User: The target is glutathione-specific gamma-glutamylcyclotransferase from Neoptera, or possibly one domain of it: MKPDNSDNNHIHNELNNGLKTHMFWIFGYGSLMWKTNFPFIKKYPGYIKGYTRRFYQFSPDHRGTNDLPGRVVTLLPSTDENCVWGIAYAIDSRDIDDVCAGLDLRERAGYTKKVIQFHTKINDDQIPSEVTVYIADENNEWYAGEASVQQIASRIAACSGTSGPNPEYVYRLAAEMRRIAPGEDDGHLFELETLLRIIESS

The starting minibinder, 73 residues long, is: DDEFEDFRRRLRRFGIDDEEDQLRLYRLYKFLLRLRRRGFLRDFREERFFSRRNLRRFLRIARKFDGDFDFDF

Where do they meet?

Reply: The binder's second and third helices lie against a helical stretch of the target, from Asp95 to Ala109, which mixes charged and nonpolar side chains. The binder's C-terminal tail reaches toward target Tyr29, Gly30 and Ser31. All structures here, and every gain, loss or lack of change, are estimates from computation rather than measurements. Each step applies its swaps to the running best binder, initially the starting design.

User: What do p.Tyr26Phe and p.Leu32Met do in helix 2?

Reply: Together they are expected to help, and both enter the running best. Binder position 26 has no stable contact with the target as either residue. Leu32 rests against target Leu105, whereas the more flexible methionine only grazes it. The contacts don't explain the gain, and neither swap can be credited alone.

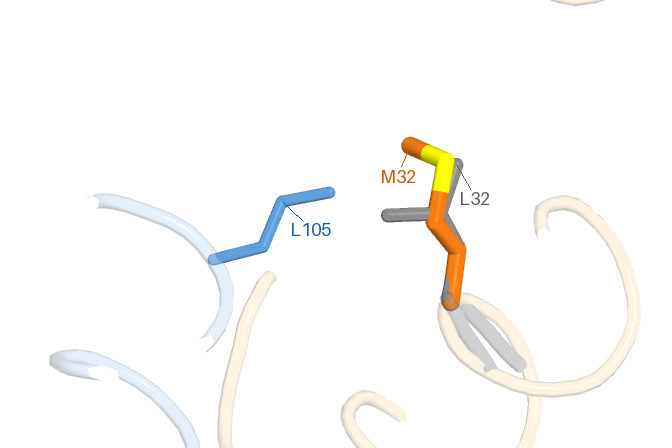
The p.Leu32Met swap near target Leu105, with the old binder overlaid on the new pose, the old side chain gray, the new one orange and target residues blue. Throughout, dashed lines are the polar contacts of just the one model drawn; some don't hold up in repeat predictions, and the text doesn't count them.

User: What about p.Ile61Val with p.Lys64Glu in helix 3?

Reply: Predicted affinity decreases sharply, so the pair is dropped. Binder Lys64 forms salt bridges with target Asp95 and Asp98, and glutamate puts a negative charge beside those same carboxylates. Valine, one carbon smaller than isoleucine, still touches target Asp98 but loses Ala101. Charge repulsion is a likely cause, though the lost packing may contribute.

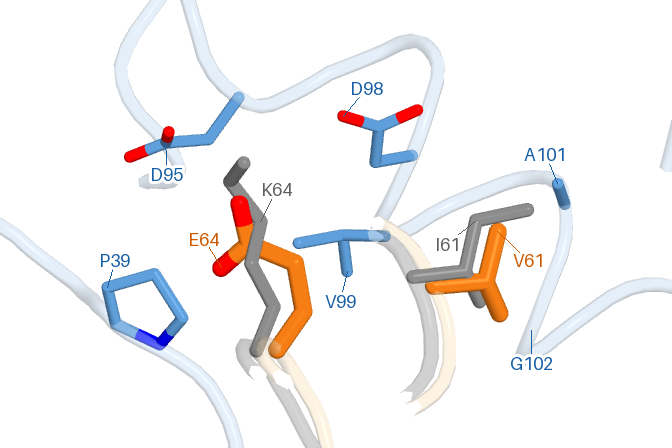
The p.Ile61Val and p.Lys64Glu swaps with target Pro39, Asp95, Asp98, Val99, Ala101 and Gly102.

User: How do p.Arg48Ser and p.Ser51Phe fare, earlier in that helix?

Reply: The pair is favored by the calculation and joins the running best. Neither position holds a steady contact with the target, before or after. Elsewhere, binder Lys64 and Phe65 gain hydrogen bonds to target Phe38 and Asn37, while binder Phe40 and Asp68 each lose a packing contact. Any benefit is presumably indirect, perhaps through how the helix sits.

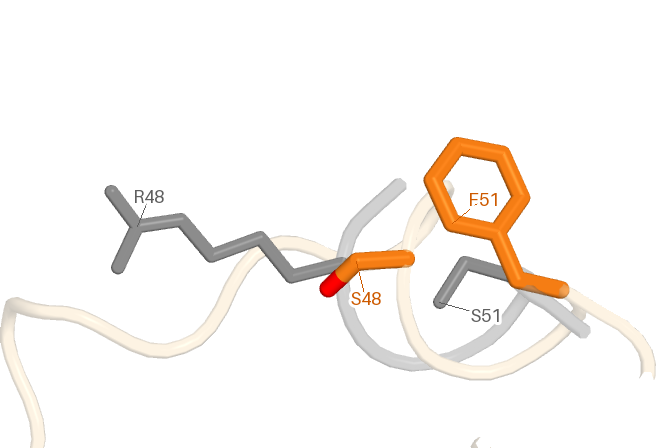
The p.Arg48Ser and p.Ser51Phe swaps, with no target residue near enough to draw.

User: And p.Phe71Ile, in the tail?

Reply: It is predicted to be deleterious, and Phe71 stays. The ring lies against target Leu103 and Arg106. Isoleucine keeps the backbone hydrogen bond to Arg106 but loses both packing contacts, which suggests that a compact, branched side chain cannot cover the same surface.

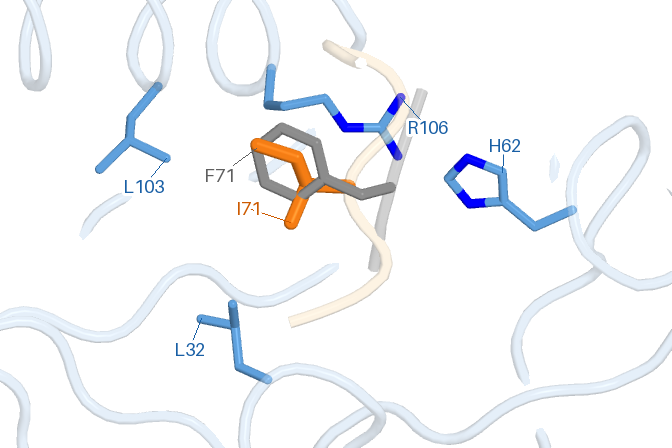
The p.Phe71Ile swap with target Leu32, His62, Leu103 and Arg106.

User: What happens with p.Phe31Arg in helix 2?

Reply: It is expected to hurt badly and is not kept. Binder Phe31 sits against target Leu105, a natural nonpolar pairing. With arginine, the binder cannot be placed reliably, so its new contacts are unknown. Plausibly, a positive charge is a poor fit beside that leucine and the nearby target Arg106.

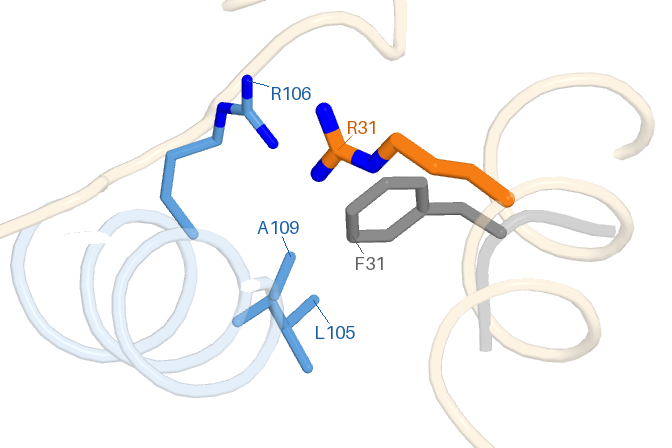
The p.Phe31Arg variant overlaid on the earlier pose, with target Leu105, Arg106 and Ala109.

User: What comes of p.Ile61Thr plus p.Phe65Leu in helix 3?

Reply: The combination is strongly disfavored by the calculation and is set aside. In the running best, Ile61 contacts target Asp98 and Ala101, while Phe65 nestles among target Phe38, Val99, Gly102 and Leu103. The variant has no dependable modelled position. Both swaps remove nonpolar bulk from one helix face, a possible explanation, but this step cannot separate their effects.

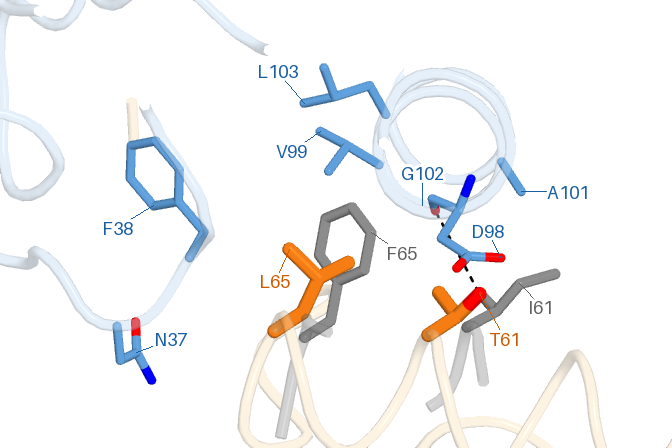
The p.Ile61Thr and p.Phe65Leu swaps with target residues including Phe38, Asp98, Val99, Ala101, Gly102 and Leu103.

User: Back in helix 2, what does p.Met32Phe do?

Reply: Predicted affinity decreases steeply, so Met32 remains. Phenylalanine actually makes fuller contact with target Leu105 than methionine does. Meanwhile, binder Phe71 stops packing against target Arg106 and picks up target Leu32. The rigid ring may disturb the fit elsewhere, although the contacts hardly account for so large a loss.

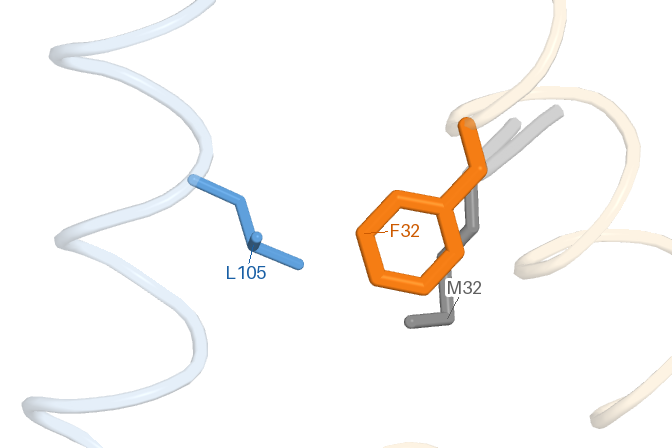
The p.Met32Phe swap beside target Leu105.

User: How about p.Arg60Tyr in helix 3 with p.Asp72Gln in the tail?

Reply: These are predicted to be strongly deleterious together, and neither is retained. Binder Arg60 forms a salt bridge with target Asp98, which the uncharged tyrosine merely brushes. Binder Asp72 makes several hydrogen bonds to target Ser31 and one to Tyr169. Glutamine keeps its backbone bond to Ser31 and finds target Tyr111, but loses the others. Either disruption could explain the result.

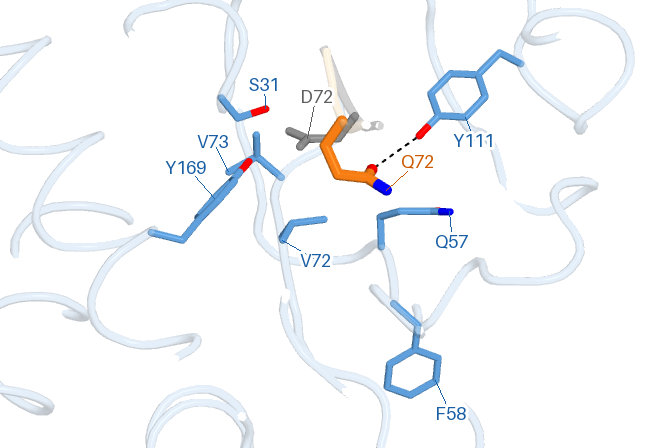
The p.Asp72Gln swap with target residues including Ser31, Val72, Tyr111 and Tyr169.

User: What does p.Phe65Leu do alone?

Reply: It is expected to hurt a great deal, so Phe65 stays. Leucine keeps only the contact with target Gly102, giving up Phe38, Val99, Leu103 and the hydrogen bond to Asn37. Glycine leaves room on a helix surface, and a broad ring seems better able to span that space and reach the surrounding side chains. This swap could also be enough to explain the earlier loss alongside p.Ile61Thr.

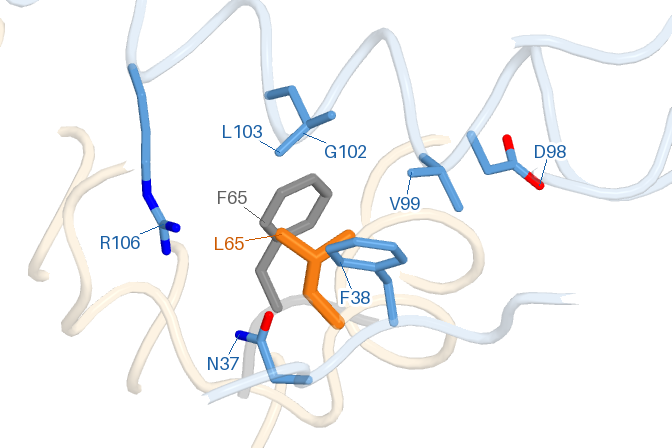
The p.Phe65Leu swap with target Asn37, Phe38, Asp98, Val99, Gly102, Leu103 and Arg106.

User: And p.Arg38Lys in helix 2?

Reply: It is predicted to be neutral, and the running best keeps arginine. Binder Arg38 both packs against target Glu141 and forms a salt bridge with it. Lysine loses the packing but preserves the bridge, suggesting that charge matters more here than exact shape.

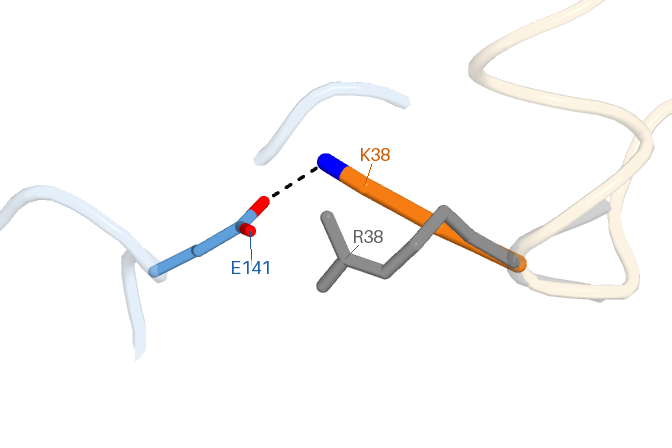
The p.Arg38Lys swap beside target Glu141.

User: What about p.Phe71Trp together with p.Asp72Glu in the tail?

Reply: The pair is disfavored by the calculation and left behind. Tryptophan keeps target Leu103 and adds target Leu32 but, like isoleucine, loses the packing against Arg106. Glutamate retains the charge and the backbone bond to target Ser31, yet gives up the other Ser31 bonds and Tyr169, reaching target Ser59 and His62 instead. Both replacements may be too large, though their shares of the loss are unresolved.

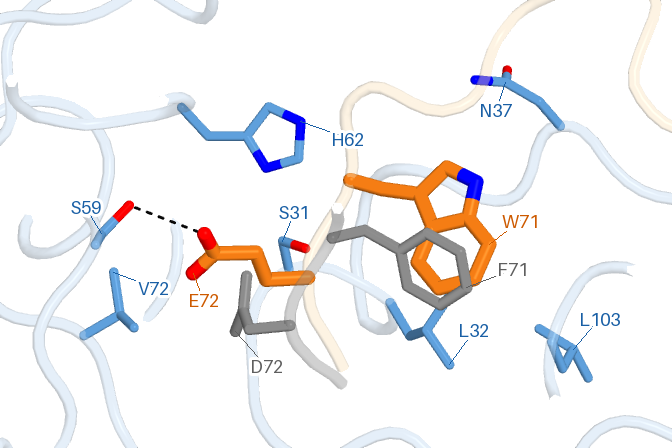
The p.Phe71Trp and p.Asp72Glu swaps with target residues including Ser31, Leu32, Ser59, His62, Val72 and Leu103.

User: How does p.Phe40Leu fare, in the loop after helix 2?

Reply: Predicted affinity increases, and Leu40 becomes part of the running best. Phenylalanine and leucine alike only skim target Arg108, so the contacts offer no explanation. The smaller side chain might suit the binder's own loop better, but that is conjecture.

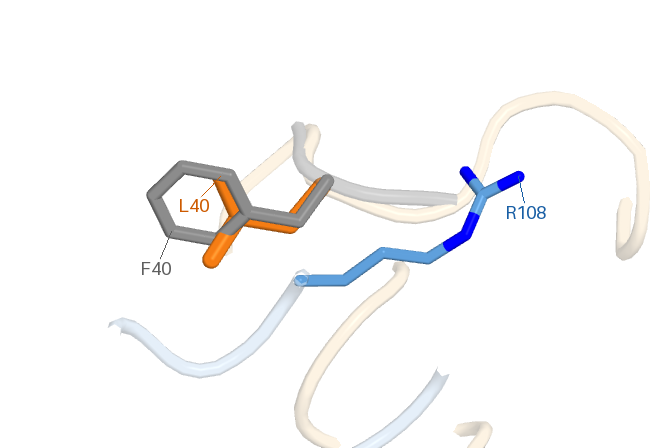
The p.Phe40Leu swap near target Arg108.

User: What does p.Gln22Leu do in helix 2?

Reply: Predicted affinity is essentially unchanged, and Gln22 stays. Neither the polar amide nor the nonpolar leucine makes lasting contact with the target, which is consistent with the lack of effect.

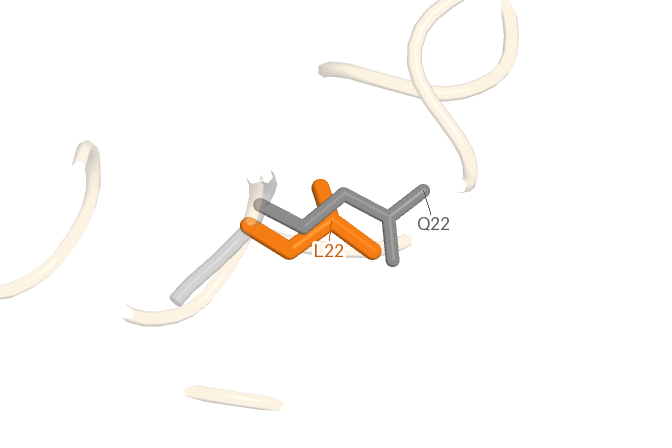
The p.Gln22Leu swap, with no target residue close enough to show.

User: And p.Arg38His in helix 2 with p.Leu41Phe in the following loop?

Reply: Together they are expected to hurt severely, so both are discarded. Histidine, shorter and mostly uncharged, loses the salt bridge to target Glu141 that arginine and lysine both make. Binder Leu41 lies against target Arg108, whereas phenylalanine finds no steady partner. Binder Phe71 also loses its packing against target Arg106. With these contacts vanishing together, neither swap can be singled out.

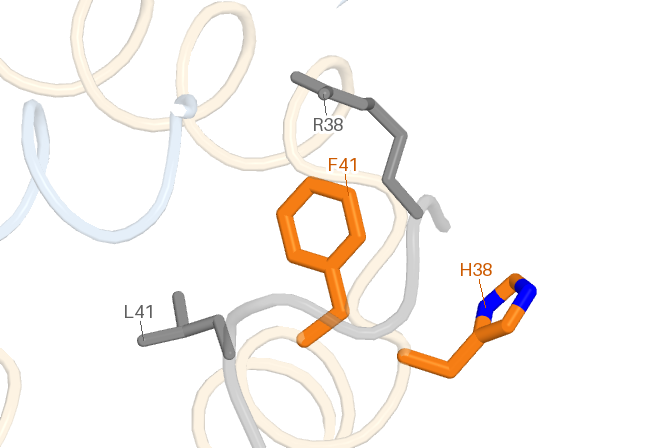
The p.Arg38His and p.Leu41Phe swaps, with the old binder overlaid on the new pose and no target residue within drawing range.

User: What about p.Leu41Asp in that loop with p.Lys64Ala in helix 3?

Reply: This pair is predicted to be deleterious and is not adopted. Aspartate might seem a good partner for target Arg108, but it forms no salt bridge and makes only glancing contact where leucine packs. Alanine removes the bridges to target Asp95 and Asp98 and only grazes Asn37, Phe38, Pro39 and Val99. The loss is smaller than in the step containing p.Lys64Glu, as removing a charge rather than reversing it might suggest, but the accompanying swaps differ.

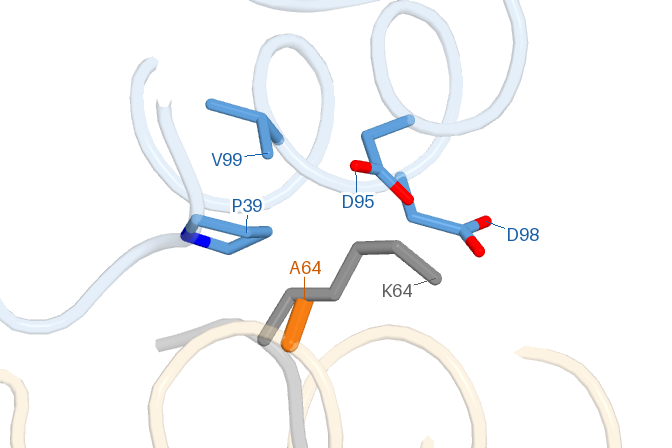
The p.Lys64Ala swap with target Pro39, Asp95, Asp98 and Val99.

User: Which design is best overall?

Reply: The one carrying p.Tyr26Phe, p.Leu32Met, p.Phe40Leu, p.Arg48Ser and p.Ser51Phe. It is strongly favored over the start by the calculation, and its interface is modelled with confidence. Its sequence is: DDEFEDFRRRLRRFGIDDEEDQLRLFRLYKFMLRLRRRGLLRDFREESFFFRRNLRRFLRIARKFDGDFDFDF

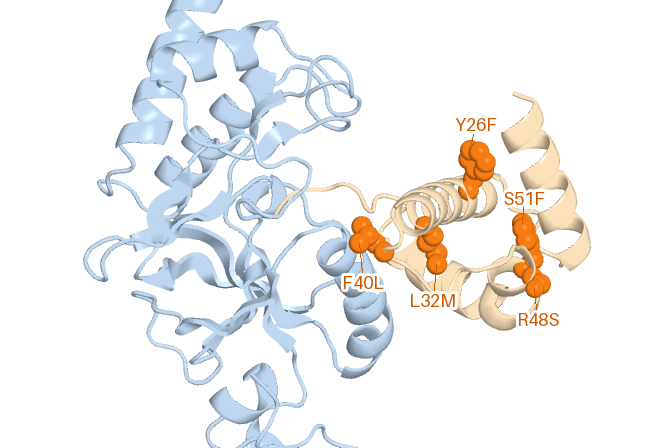
The final complex, with the target pale blue, the binder pale orange and side chains that differ from the start as orange spheres.

User: So what does this target want from a binder?

Reply: The predictions favor keeping three binder phenylalanines, each supported by a single swap: Phe31 against target Leu105, Phe65 over target Gly102 and its nonpolar neighbors, and Phe71 against target Leu103 and Arg106. Binder Phe73 also sits among target Tyr29, Leu32, Tyr111 and Tyr134, though no step probes it.

Around these, the predictions favor positive side chains facing the target's acids: Arg60 and Lys64 at Asp95 and Asp98, and arginine or lysine at binder position 38 for Glu141. They also favor binder Leu41 and Ile61 for packing, and the short Asp72 for hydrogen bonds to target Ser31 and Tyr169. The case for needing these residues rests on paired swaps, so it is less certain.

The calculation argues against arginine at binder position 31, a ring at 32, smaller aliphatic side chains at 65 or 71, and probably a negative charge at 64. The predicted gains come from the edge of the interface or outside it, such as leucine at 40, with the central side chains left intact.